# Building a nanobody against 4-hydroxy-2-oxoglutarate aldolase: a review of the interface, step by step

The target is 4-hydroxy-2-oxoglutarate aldolase from Lacticaseibacillus paracasei subsp. paracasei, an enzyme that splits its substrate into pyruvate and glyoxylate. The chain used here may be only one domain of it.

Target sequence: MELSEYPTFTVIMRGYTPDQADAIMQAMAGFEDQFGVEVTMNTPHALDIIENGNAQYGDKLKIGAGTVLTLDEAKDAIGKGAKFILSPIEFTDDIFAYAKAHKGHHSAGCHVANRSAYHVR

The binder is a nanobody of 116 residues, numbered straight along the chain rather than by an antibody scheme.

Starting nanobody: QVQLVESGGGLVQPGGRLRLSCAASGFDIDLAALQWYRQSPGTERELVAAIVVIIDMTDYGDSVKGRFTISRDNAKTTVYLEMNSLKPEDTATYYCSALYRLKQYWGRGTQVTVSS

Structure prediction before any mutation:
């Protein structure tokens, strides 16, 4: 996915419960504009939120993972269907290579950014 | 049981102001989106404004942007629609609605009439 395909506005979901995250995503999926949702990896049940959110709202929302600090976290998030991963620090080369290889080999596409999330807020 | 009760409708002159209220009870408002819809005779209901309560995120229909404001009162679980610069085409029945746990709930509606 090209950077120009990235949603203009992304809601950061840090520490919300699965029920709260679902309520946010359900409401945003009904908006006319295409929005993104970033589930921070330090959120309890983050991977379940990403997986279930994609299953239910993935055709309306770009759902990704934030606060991705390790290769294992990147693999886990991408494996659960995250459309993008974001980090507050520069990604290591192995994370970058892994994300790039998987972008090239599945239909989902996964974008890697070396900076904090680009939020237009 | 989900309950949505609208109030504040009435007759107002063009250019006037009106404030609608929706008293919401029987559900966890933080797990919901609250919405205002309107319907004129012979038309489909149209979305006017929405608020995602837990994050206070709002959205508006194009025809009311800049004139209407949705807000809430945490203390009383009430959602408001402030309507400014009212036009005859805003004449409609206004409905409060809630999206909650994959279901949509409706109030009975309140009439707004904008006429000389």
């Amino acid at each position: 996915m090209e950077l120009s395909e990235y949603p203009t506005f992304t809601v950061i979901m840090r520490g919300y419960t699965p029920d709260q995250a679902d309520a946010i995503m359900q409401a945003m999926a009904g908006f006319e504009d295409q929005f993104g949702v970033e589930v921070t990896m330090n959120t309890p049940h983050a991977l379940d939120i990403i997986e279930n959110g994609n299953a239910q709202y993935g055709d309306k929302l770009k759902i990704g993972a934030g606060t991705v600090l390790t290769l294992d976290e990147a693999k886990d998030a991408i494996g659960k269907g995250a459309k993008f991963i974001l980090s507050p620090i520069e990604f290591t080369d192995d994370i970058f290579a892994y994300a790039k290889a998987h972008k090239g080999h599945h239909s989902a596409g996964c974008h890697v950014a070396n900076r904090s999330a680009y939020h237009v807020r | 049981q989900v309950q949505l009760v609208e109030s504040g409708g009435g007759l107002v002159q063009p250019g006037g102001r009106l404030r609608l209220s929706c008293a919401a009870s029987g559900f966890d408002i933080d797990l919901a989106a609250l919405q205002w819809y309107r319907q004129s005779p012979g038309t489909e209901r149209e979305l006017v404004a929405a608020i995602v309560v837990i994050i206070d995120m709002t959205d508006y229909g194009d025809s009311v942007k800049g004139r209407f404001t949705i807000s809430r009162d945490n203390a009383k679980t009430t959602v408001y629609l402030e309507m400014n610069s009212l036009k005859p085409e805003d004449t409609a029945t206004y409905y409060c609605s809630a999206l909650y746990r994959l279901k949509q709930y409706w109030g009975r509606g309140t009439q707004v009439t904008v006429s000389s």

Every structure and outcome below is a computer prediction; none has been tested at the bench.

The site centers on a target helix running from D19 to M28, with Y16 just before it, strand residue V11 beside it, and a loop carrying A29, G30 and F31 after it. It is mostly greasy, through V11, A23, I24, A27, F31 and F35, with a polar rim of D19, Q20, D22 and Q26. In the starting model, the nanobody's CDR2 covers the greasy part: V52 lies on I24 and A27, I54 on Y16, Q20 and I24, I55 on V11 and I24, and M57 on a pocket including M28, F31 and F35. L31 in CDR1 covers D19, Q20 and A23. In CDR3, R101 forms a salt bridge with D19, and the backbone of L102 hydrogen-bonds to Q26.

## Step 1: L34M, V52I, K103Q

The starting design is the first incumbent. Its L34 has no steady contact with the target, V52 rests on the target's I24 and A27, and K103 only grazes Q26. The triple mutant scores level with the incumbent, which stays. I52 keeps both of V52's contacts and adds F31, while M34 and Q103 have no steady contact. D59 now sits near the target's D33, a pairing of like charges. One possible reading is that the small greasy gain is offset elsewhere.

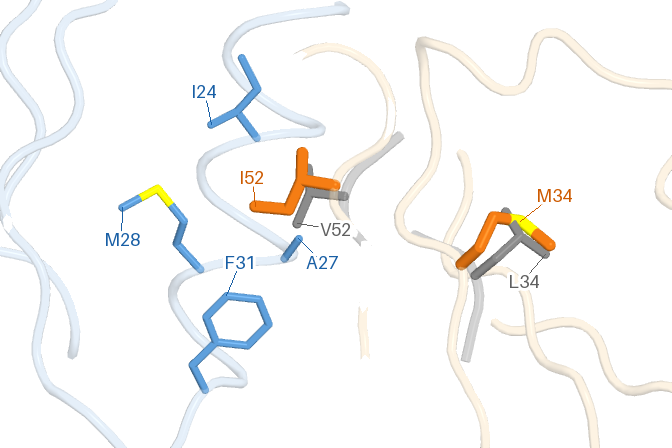
V52I and L34M, with target residues I24, A27, M28 and F31; old side chains are gray, new ones orange and the target blue. Only one of the repeated predictions is pictured each time, with dashes for its possible hydrogen bonds; some don't hold up in repeat predictions, and the text doesn't count them.

## Step 2: D30E, L31N, D59E

All three positions are in the CDRs. D30 lightly touches the target's A23, L31 covers D19, Q20 and A23, and D59 lies against F31. The mutant is far less likely to bind, by the model, and the incumbent stays. The binder is no longer placed with confidence, so no new contacts can be read. Swapping greasy L31 for polar asparagine probably costs contact with A23, but the three mutations are not separated.

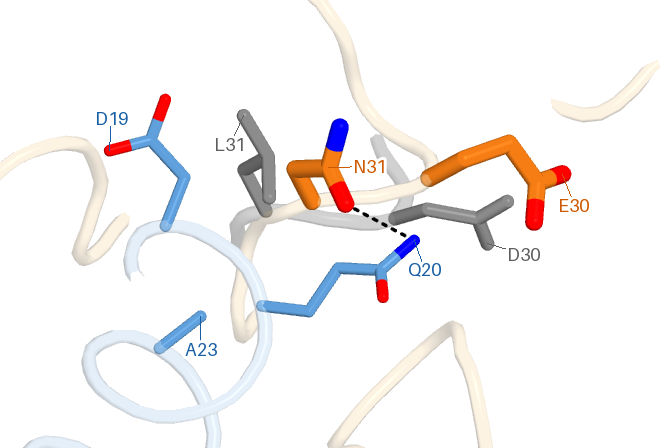
L31N and D30E, with target residues D19, Q20 and A23.

## Step 3: I54T, I55V

These neighbors form the center of CDR2. I54 touches the target's Y16, Q20 and I24; I55 touches V11 and I24. The pair scores far below the incumbent, which is kept, and the model loses its confident placement of the binder. Both replacements are smaller, and threonine is also more polar, so lost greasy contact is a likely reason. Which mutation matters more is open.

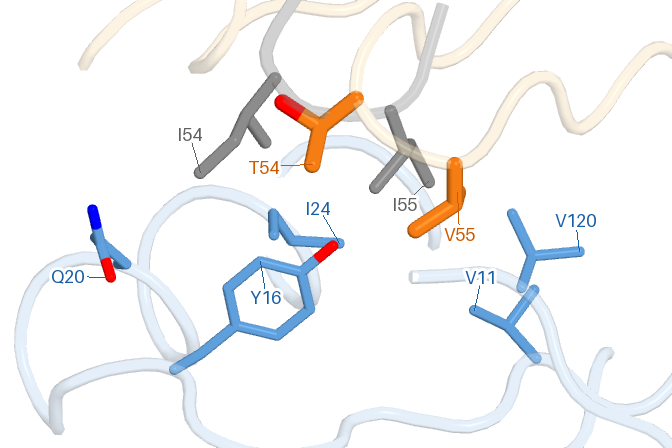
I54T and I55V, with target residues V11, Y16, Q20, I24 and V120.

## Step 4: I55K, L99Y

I55 again covers the target's V11 and I24, and L99, in CDR3, brushes Q26. This pair is predicted to diminish binding severely, so the incumbent is unchanged. No dependable interface remains to inspect. A charged lysine is a poor match for V11 and I24, which probably contributes; the share owed to L99Y is unknown.

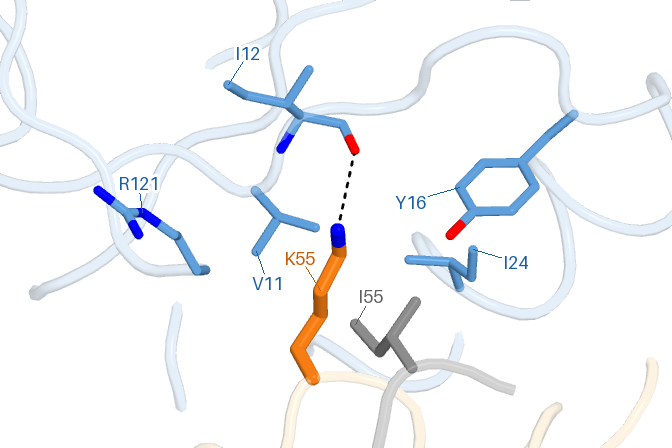
I55K, with target residues V11, I12, Y16, I24 and R121.

## Step 5: D59T, R101Y

D59 lies against the target's F31, and R101 holds the salt bridge to D19. With both replaced, the design scores far below the incumbent, which stays in place. The model offers no trustworthy arrangement for the new side chains. Tyrosine carries no positive charge to pair with D19, a plausible part of the loss, though D59T may share in it.

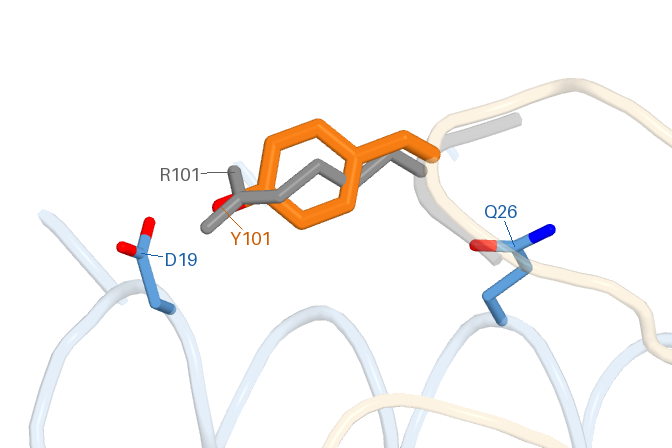
R101Y, laid onto the earlier design's pose, with target residues D19 and Q26.

## Step 6: A33G, V52I, I54G

A33 makes slight contact with the target's A27, V52 covers I24 and A27, and I54 reaches Y16, Q20 and I24. By the model, the triple mutant is much less likely to bind, and the incumbent holds. Its pose is too uncertain to yield contacts. Glycine at 54 has no side chain to cover I24, which is the likeliest problem, but the combination doesn't prove it.

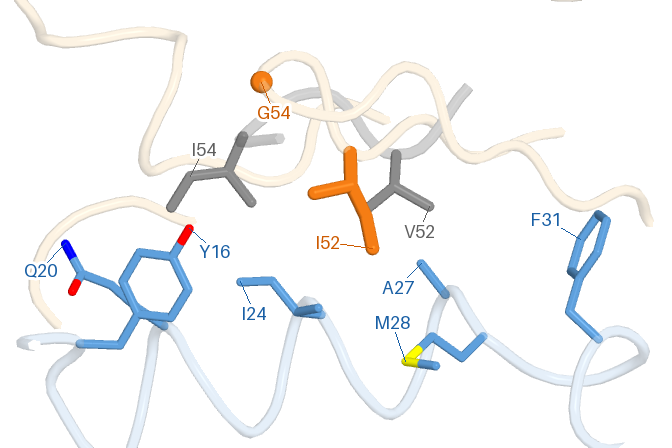
V52I and I54G, with target residues Y16, Q20, I24, A27, M28 and F31.

## Step 7: Y100M

This single mutation is in CDR3, where Y100 only skims the target's Q26. Methionine scores below the incumbent, a plain loss rather than a severe one, and the incumbent stays. Confidence in the binder's placement goes with it. Because the mutation stands alone, the loss belongs to it, yet so light a contact doesn't explain why.

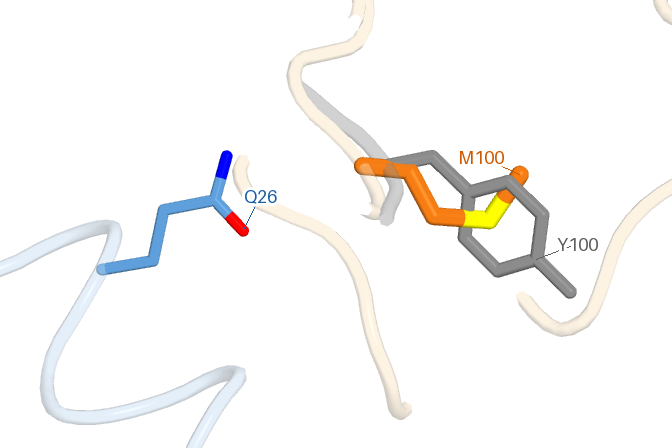
Y100M, laid onto the earlier design's pose, with target residue Q26.

## Step 8: I55F, Y100S

I55 sits on the target's V11 and I24, and Y100 lightly meets Q26. The double mutant is predicted to diminish binding by a wide margin; the incumbent remains. No confident interface survives. Phenylalanine is greasy but larger than isoleucine, so it may not fit the same space. Y100S could equally be responsible for some of the damage.

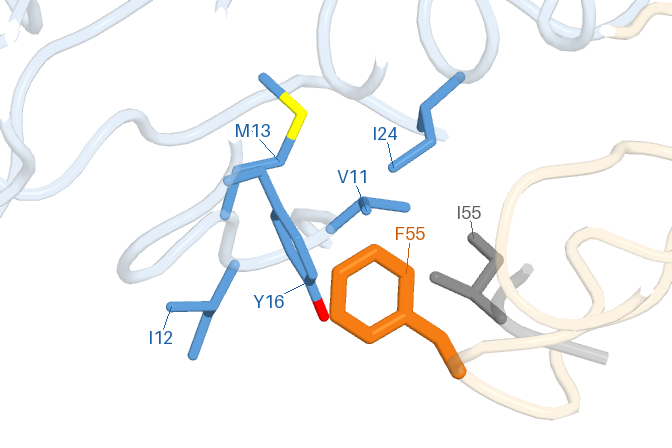
I55F, with target residues V11, I12, M13, Y16 and I24.

## Step 9: V52I, D59W

V52 covers the target's I24 and A27, while D59, near the end of CDR2, lies against F31. This pair scores above the incumbent and becomes the new one. W59 keeps F31 and adds a hydrogen bond to Q34. I52 retains A27 but not I24; the binder's L47 now reaches F31, while M57 gives it up. A large aromatic side chain probably suits F31 better than a small acid does, though V52I came along too.

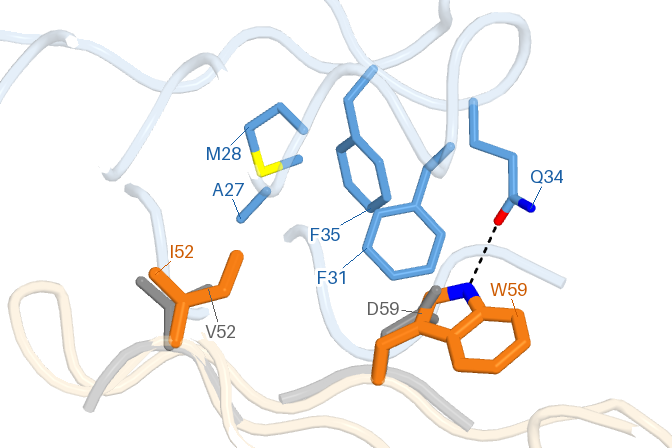
V52I and D59W, with the old binder laid onto the new pose and target residues A27, M28, F31, Q34 and F35.

## Step 10: L31M, I54P, I55L

In the new incumbent, L31 covers the target's Q20 and A23, I54 covers Y16, Q20 and I24, and I55 covers V11, Y16 and I24. Changing all three makes binding far less likely, by the model, so the incumbent is retained. The new side chains have no reliable positions. All three remain greasy, so loss of greasiness isn't the answer; proline's rigidity in the CDR2 loop is one suspect.

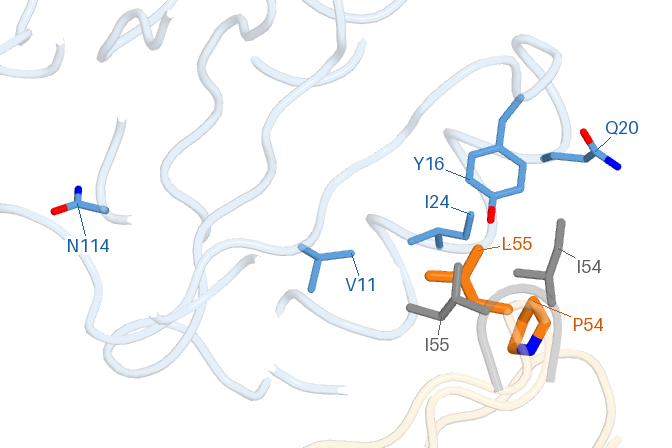
I55L and I54P, with target residues V11, Y16, Q20, I24 and N114.

## Step 11: M57V, L99A, R101K

M57 rests on the target's M28 and F35, L99 on Q26, and R101 lightly touches Q26. The triple mutant falls far below the incumbent in score, leaving it in place. The interface can't be read with confidence. Valine and alanine are both smaller than the side chains they replace, so lost coverage is a reasonable inference, with no way to divide the blame.

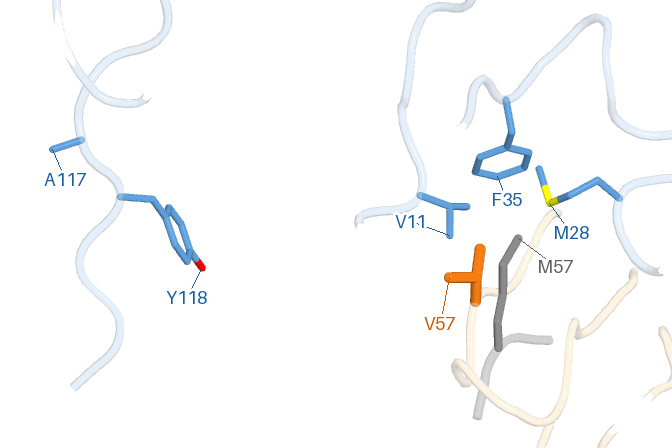
M57V, with target residues V11, M28, F35, A117 and Y118.

## Step 12: A33G, T58E, K103Q

A33 grazes the target's A27; T58 and K103 have no steady contact. This combination is predicted to boost binding and replaces the incumbent. G33 still only grazes A27, E58 touches nothing steadily, and Q103 makes a light contact with Q26. Nearby, A50 gains F31, and I52 gains both I24 and F31. The mutated residues themselves gain little, so the contacts don't show which change helps.

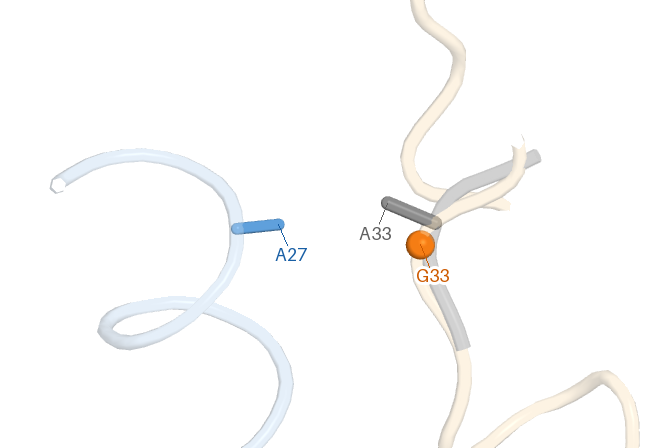
A33G, with target residue A27.

## Step 13: R101K

R101 now has only light contact with the target's D19 and Q26. Lysine in its place scores about the same as the incumbent, which stays. K101 still brushes Q26 but no longer D19. Both side chains are positively charged, which may be why the swap is nearly neutral.

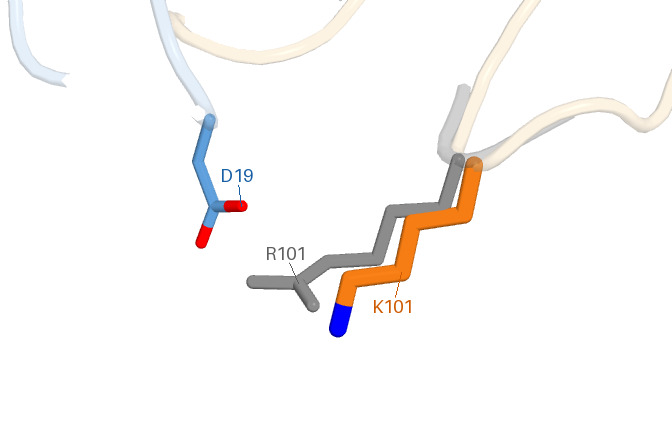
R101K, with target residue D19.

## Step 14: L102H

This is another single mutation. L102, in CDR3, meets the target through a backbone hydrogen bond to Q26. Histidine is predicted to boost binding by a large margin and becomes the incumbent. H102 keeps that backbone bond while its side chain hydrogen-bonds to D22 and Y57 and lies against D22 and Q56. The binder's Q35 also bonds to the backbone of A29, L47 meets G30, and W59 bonds to Q34. Some contacts go: L31 with D19, I52 with F31 and I55 with V11. A polar side chain likely suits this polar patch better than leucine, which can't form side-chain hydrogen bonds.

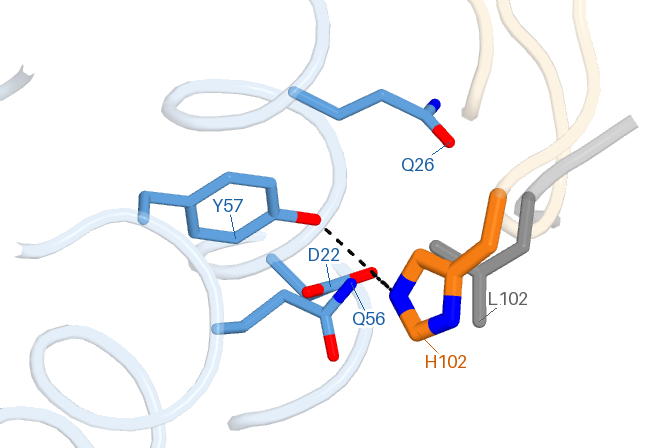
L102H, with target residues D22, Q26, Q56 and Y57.

## Step 15: G33R, R101N

G33 barely meets the target's A27, and R101 now makes a backbone hydrogen bond to Q26. The double mutant is less likely to bind, by the model, and the incumbent stays. R33 gains hydrogen bonds to the backbones of A27 and A29 and also covers F31, while N101 only grazes Q26. Yet Q35 loses A29, L47 loses G30 and A50 loses F31. Arginine's bulk probably displaces these neighbors, although R101N may add to the loss.

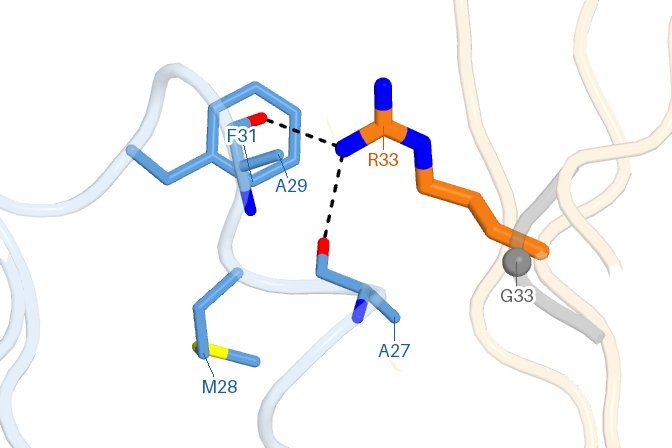
G33R, with target residues A27, M28, A29 and F31.

## Step 16: I54M, R101K

I54 lies on the target's Y16, Q20 and I24, and R101 bonds to Q26 through its backbone. The pair scores level with the incumbent, which remains. M54 keeps all three contacts, while K101 makes only light contact with Q26. Methionine is also long and greasy, which fits the unchanged result.

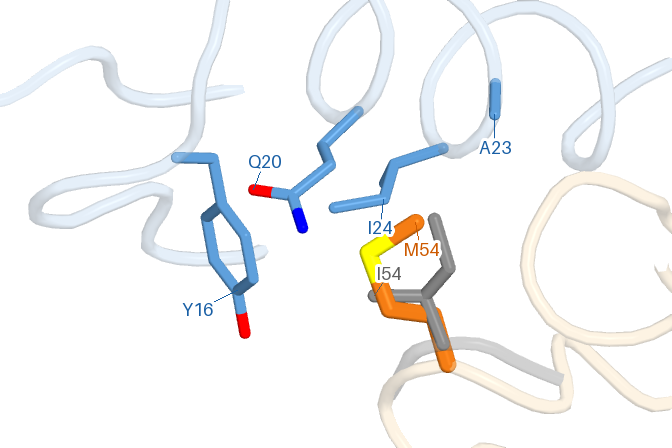
I54M, with target residues Y16, Q20, A23 and I24.

## Step 17: I54R, R101S

The same two positions change, from the same contacts: I54 on the target's Y16, Q20 and I24, R101 on Q26. Again there is no real difference in score, and the incumbent stays. R54 holds all three contacts despite its charge, perhaps because its long side chain still covers them. S101 only skims Q26; elsewhere, I52 gains F31 and L99 gains A29.

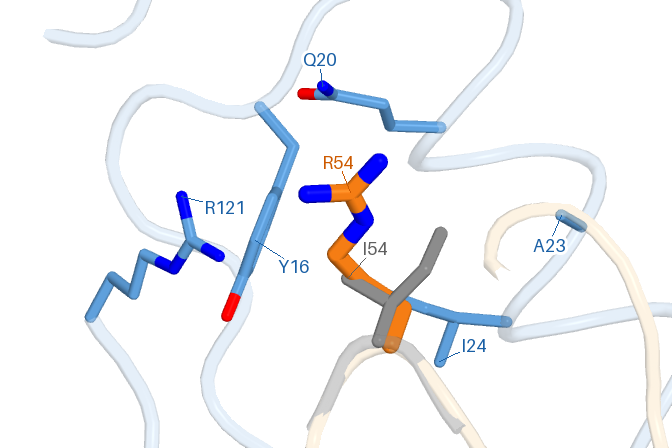
I54R, with target residues Y16, Q20, A23, I24 and R121.

## Step 18: Q35I, I54S, W59Q

Q35's side chain bonds to the backbone of the target's A29, I54 covers Y16, Q20 and I24, and W59 covers F31, Q34 and F35 while bonding to Q34. Together, these mutations are predicted to diminish binding drastically, and the incumbent stands. No confident contacts remain. Losing the aromatic ring beside F31 and F35 is a likely contributor, but the three changes can't be told apart.

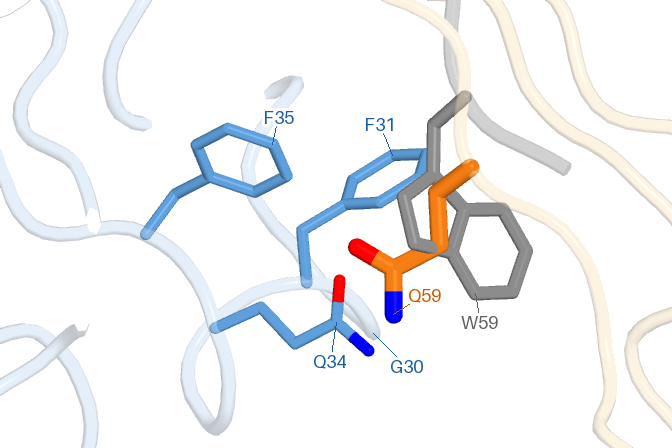
W59Q, with target residues G30, F31, Q34 and F35.

## Step 19: I54M, R101K, Q104N

I54 and R101 make the contacts described in the previous steps, and Q104 has no steady contact with the target. The triple mutant is on a par with the incumbent, which is kept. M54 again holds Y16, Q20 and I24, K101 grazes Q26, and N104 touches nothing steadily. H102 loses its contact with D22 and its bond to Y57, so the contacts don't explain why the score holds.

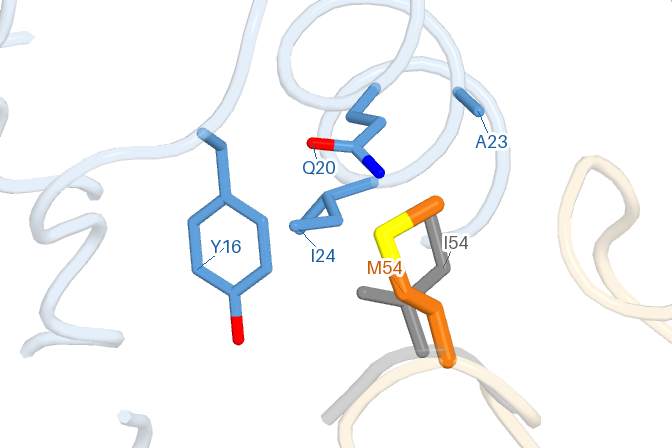
I54M, with target residues Y16, Q20, A23 and I24.

## The best design and what this target wants

The best design overall is the one from step 14. It differs from the start by A33G, V52I, T58E, D59W, L102H and K103Q, and is far more likely to bind than the start, by the model.

Final nanobody: QVQLVESGGGLVQPGGRLRLSCAASGFDIDLAGLQWYRQSPGTERELVAAIIVIIDMEWYGDSVKGRFTISRDNAKTTVYLEMNSLKPEDTATYYCSALYRHQQYWGRGTQVTVSS

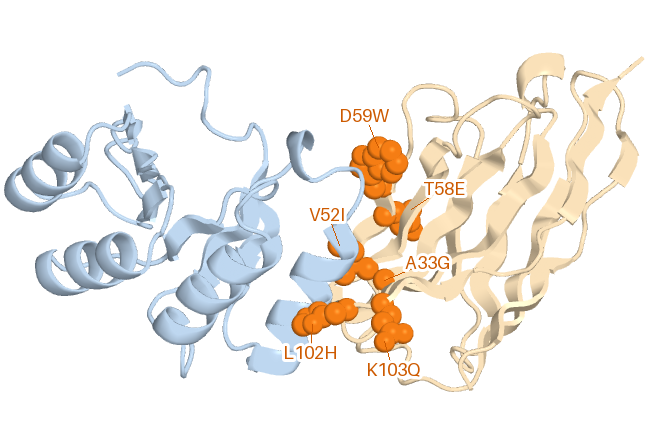
The whole final complex, with the target pale blue, the binder pale orange and the side chains that differ from the start shown as orange spheres.

The predictions favor a greasy CDR2 against the target's helix and F31 loop. Position 54 needs a side chain long enough to cover Y16, Q20 and I24: isoleucine, methionine and arginine all serve, whereas every set containing threonine, glycine, proline or serine fares far worse. Position 55 looks stricter, since every set that replaces its isoleucine fails, even with valine, leucine or phenylalanine. Keeping L31, M57 and L99 is also the safer choice, though their replacements were only tried in company.

At position 59, the predictions favor tryptophan, facing F31, F35 and Q34. Isoleucine at 52 is compatible with the best design, but its own benefit isn't isolated. A small residue at 33 seems wise, as arginine there comes with lost neighboring contacts.

The clearest single lesson is histidine at 102, which gives the polar patch of D22, Q56 and Y57 a polar partner. Y100 is best left alone, for reasons the contacts don't reveal. Position 101 is more forgiving: lysine is neutral by itself, and serine is tolerated alongside I54R. What to avoid, then, is shortening or charging the center of CDR2 without keeping its reach, and crowding position 33.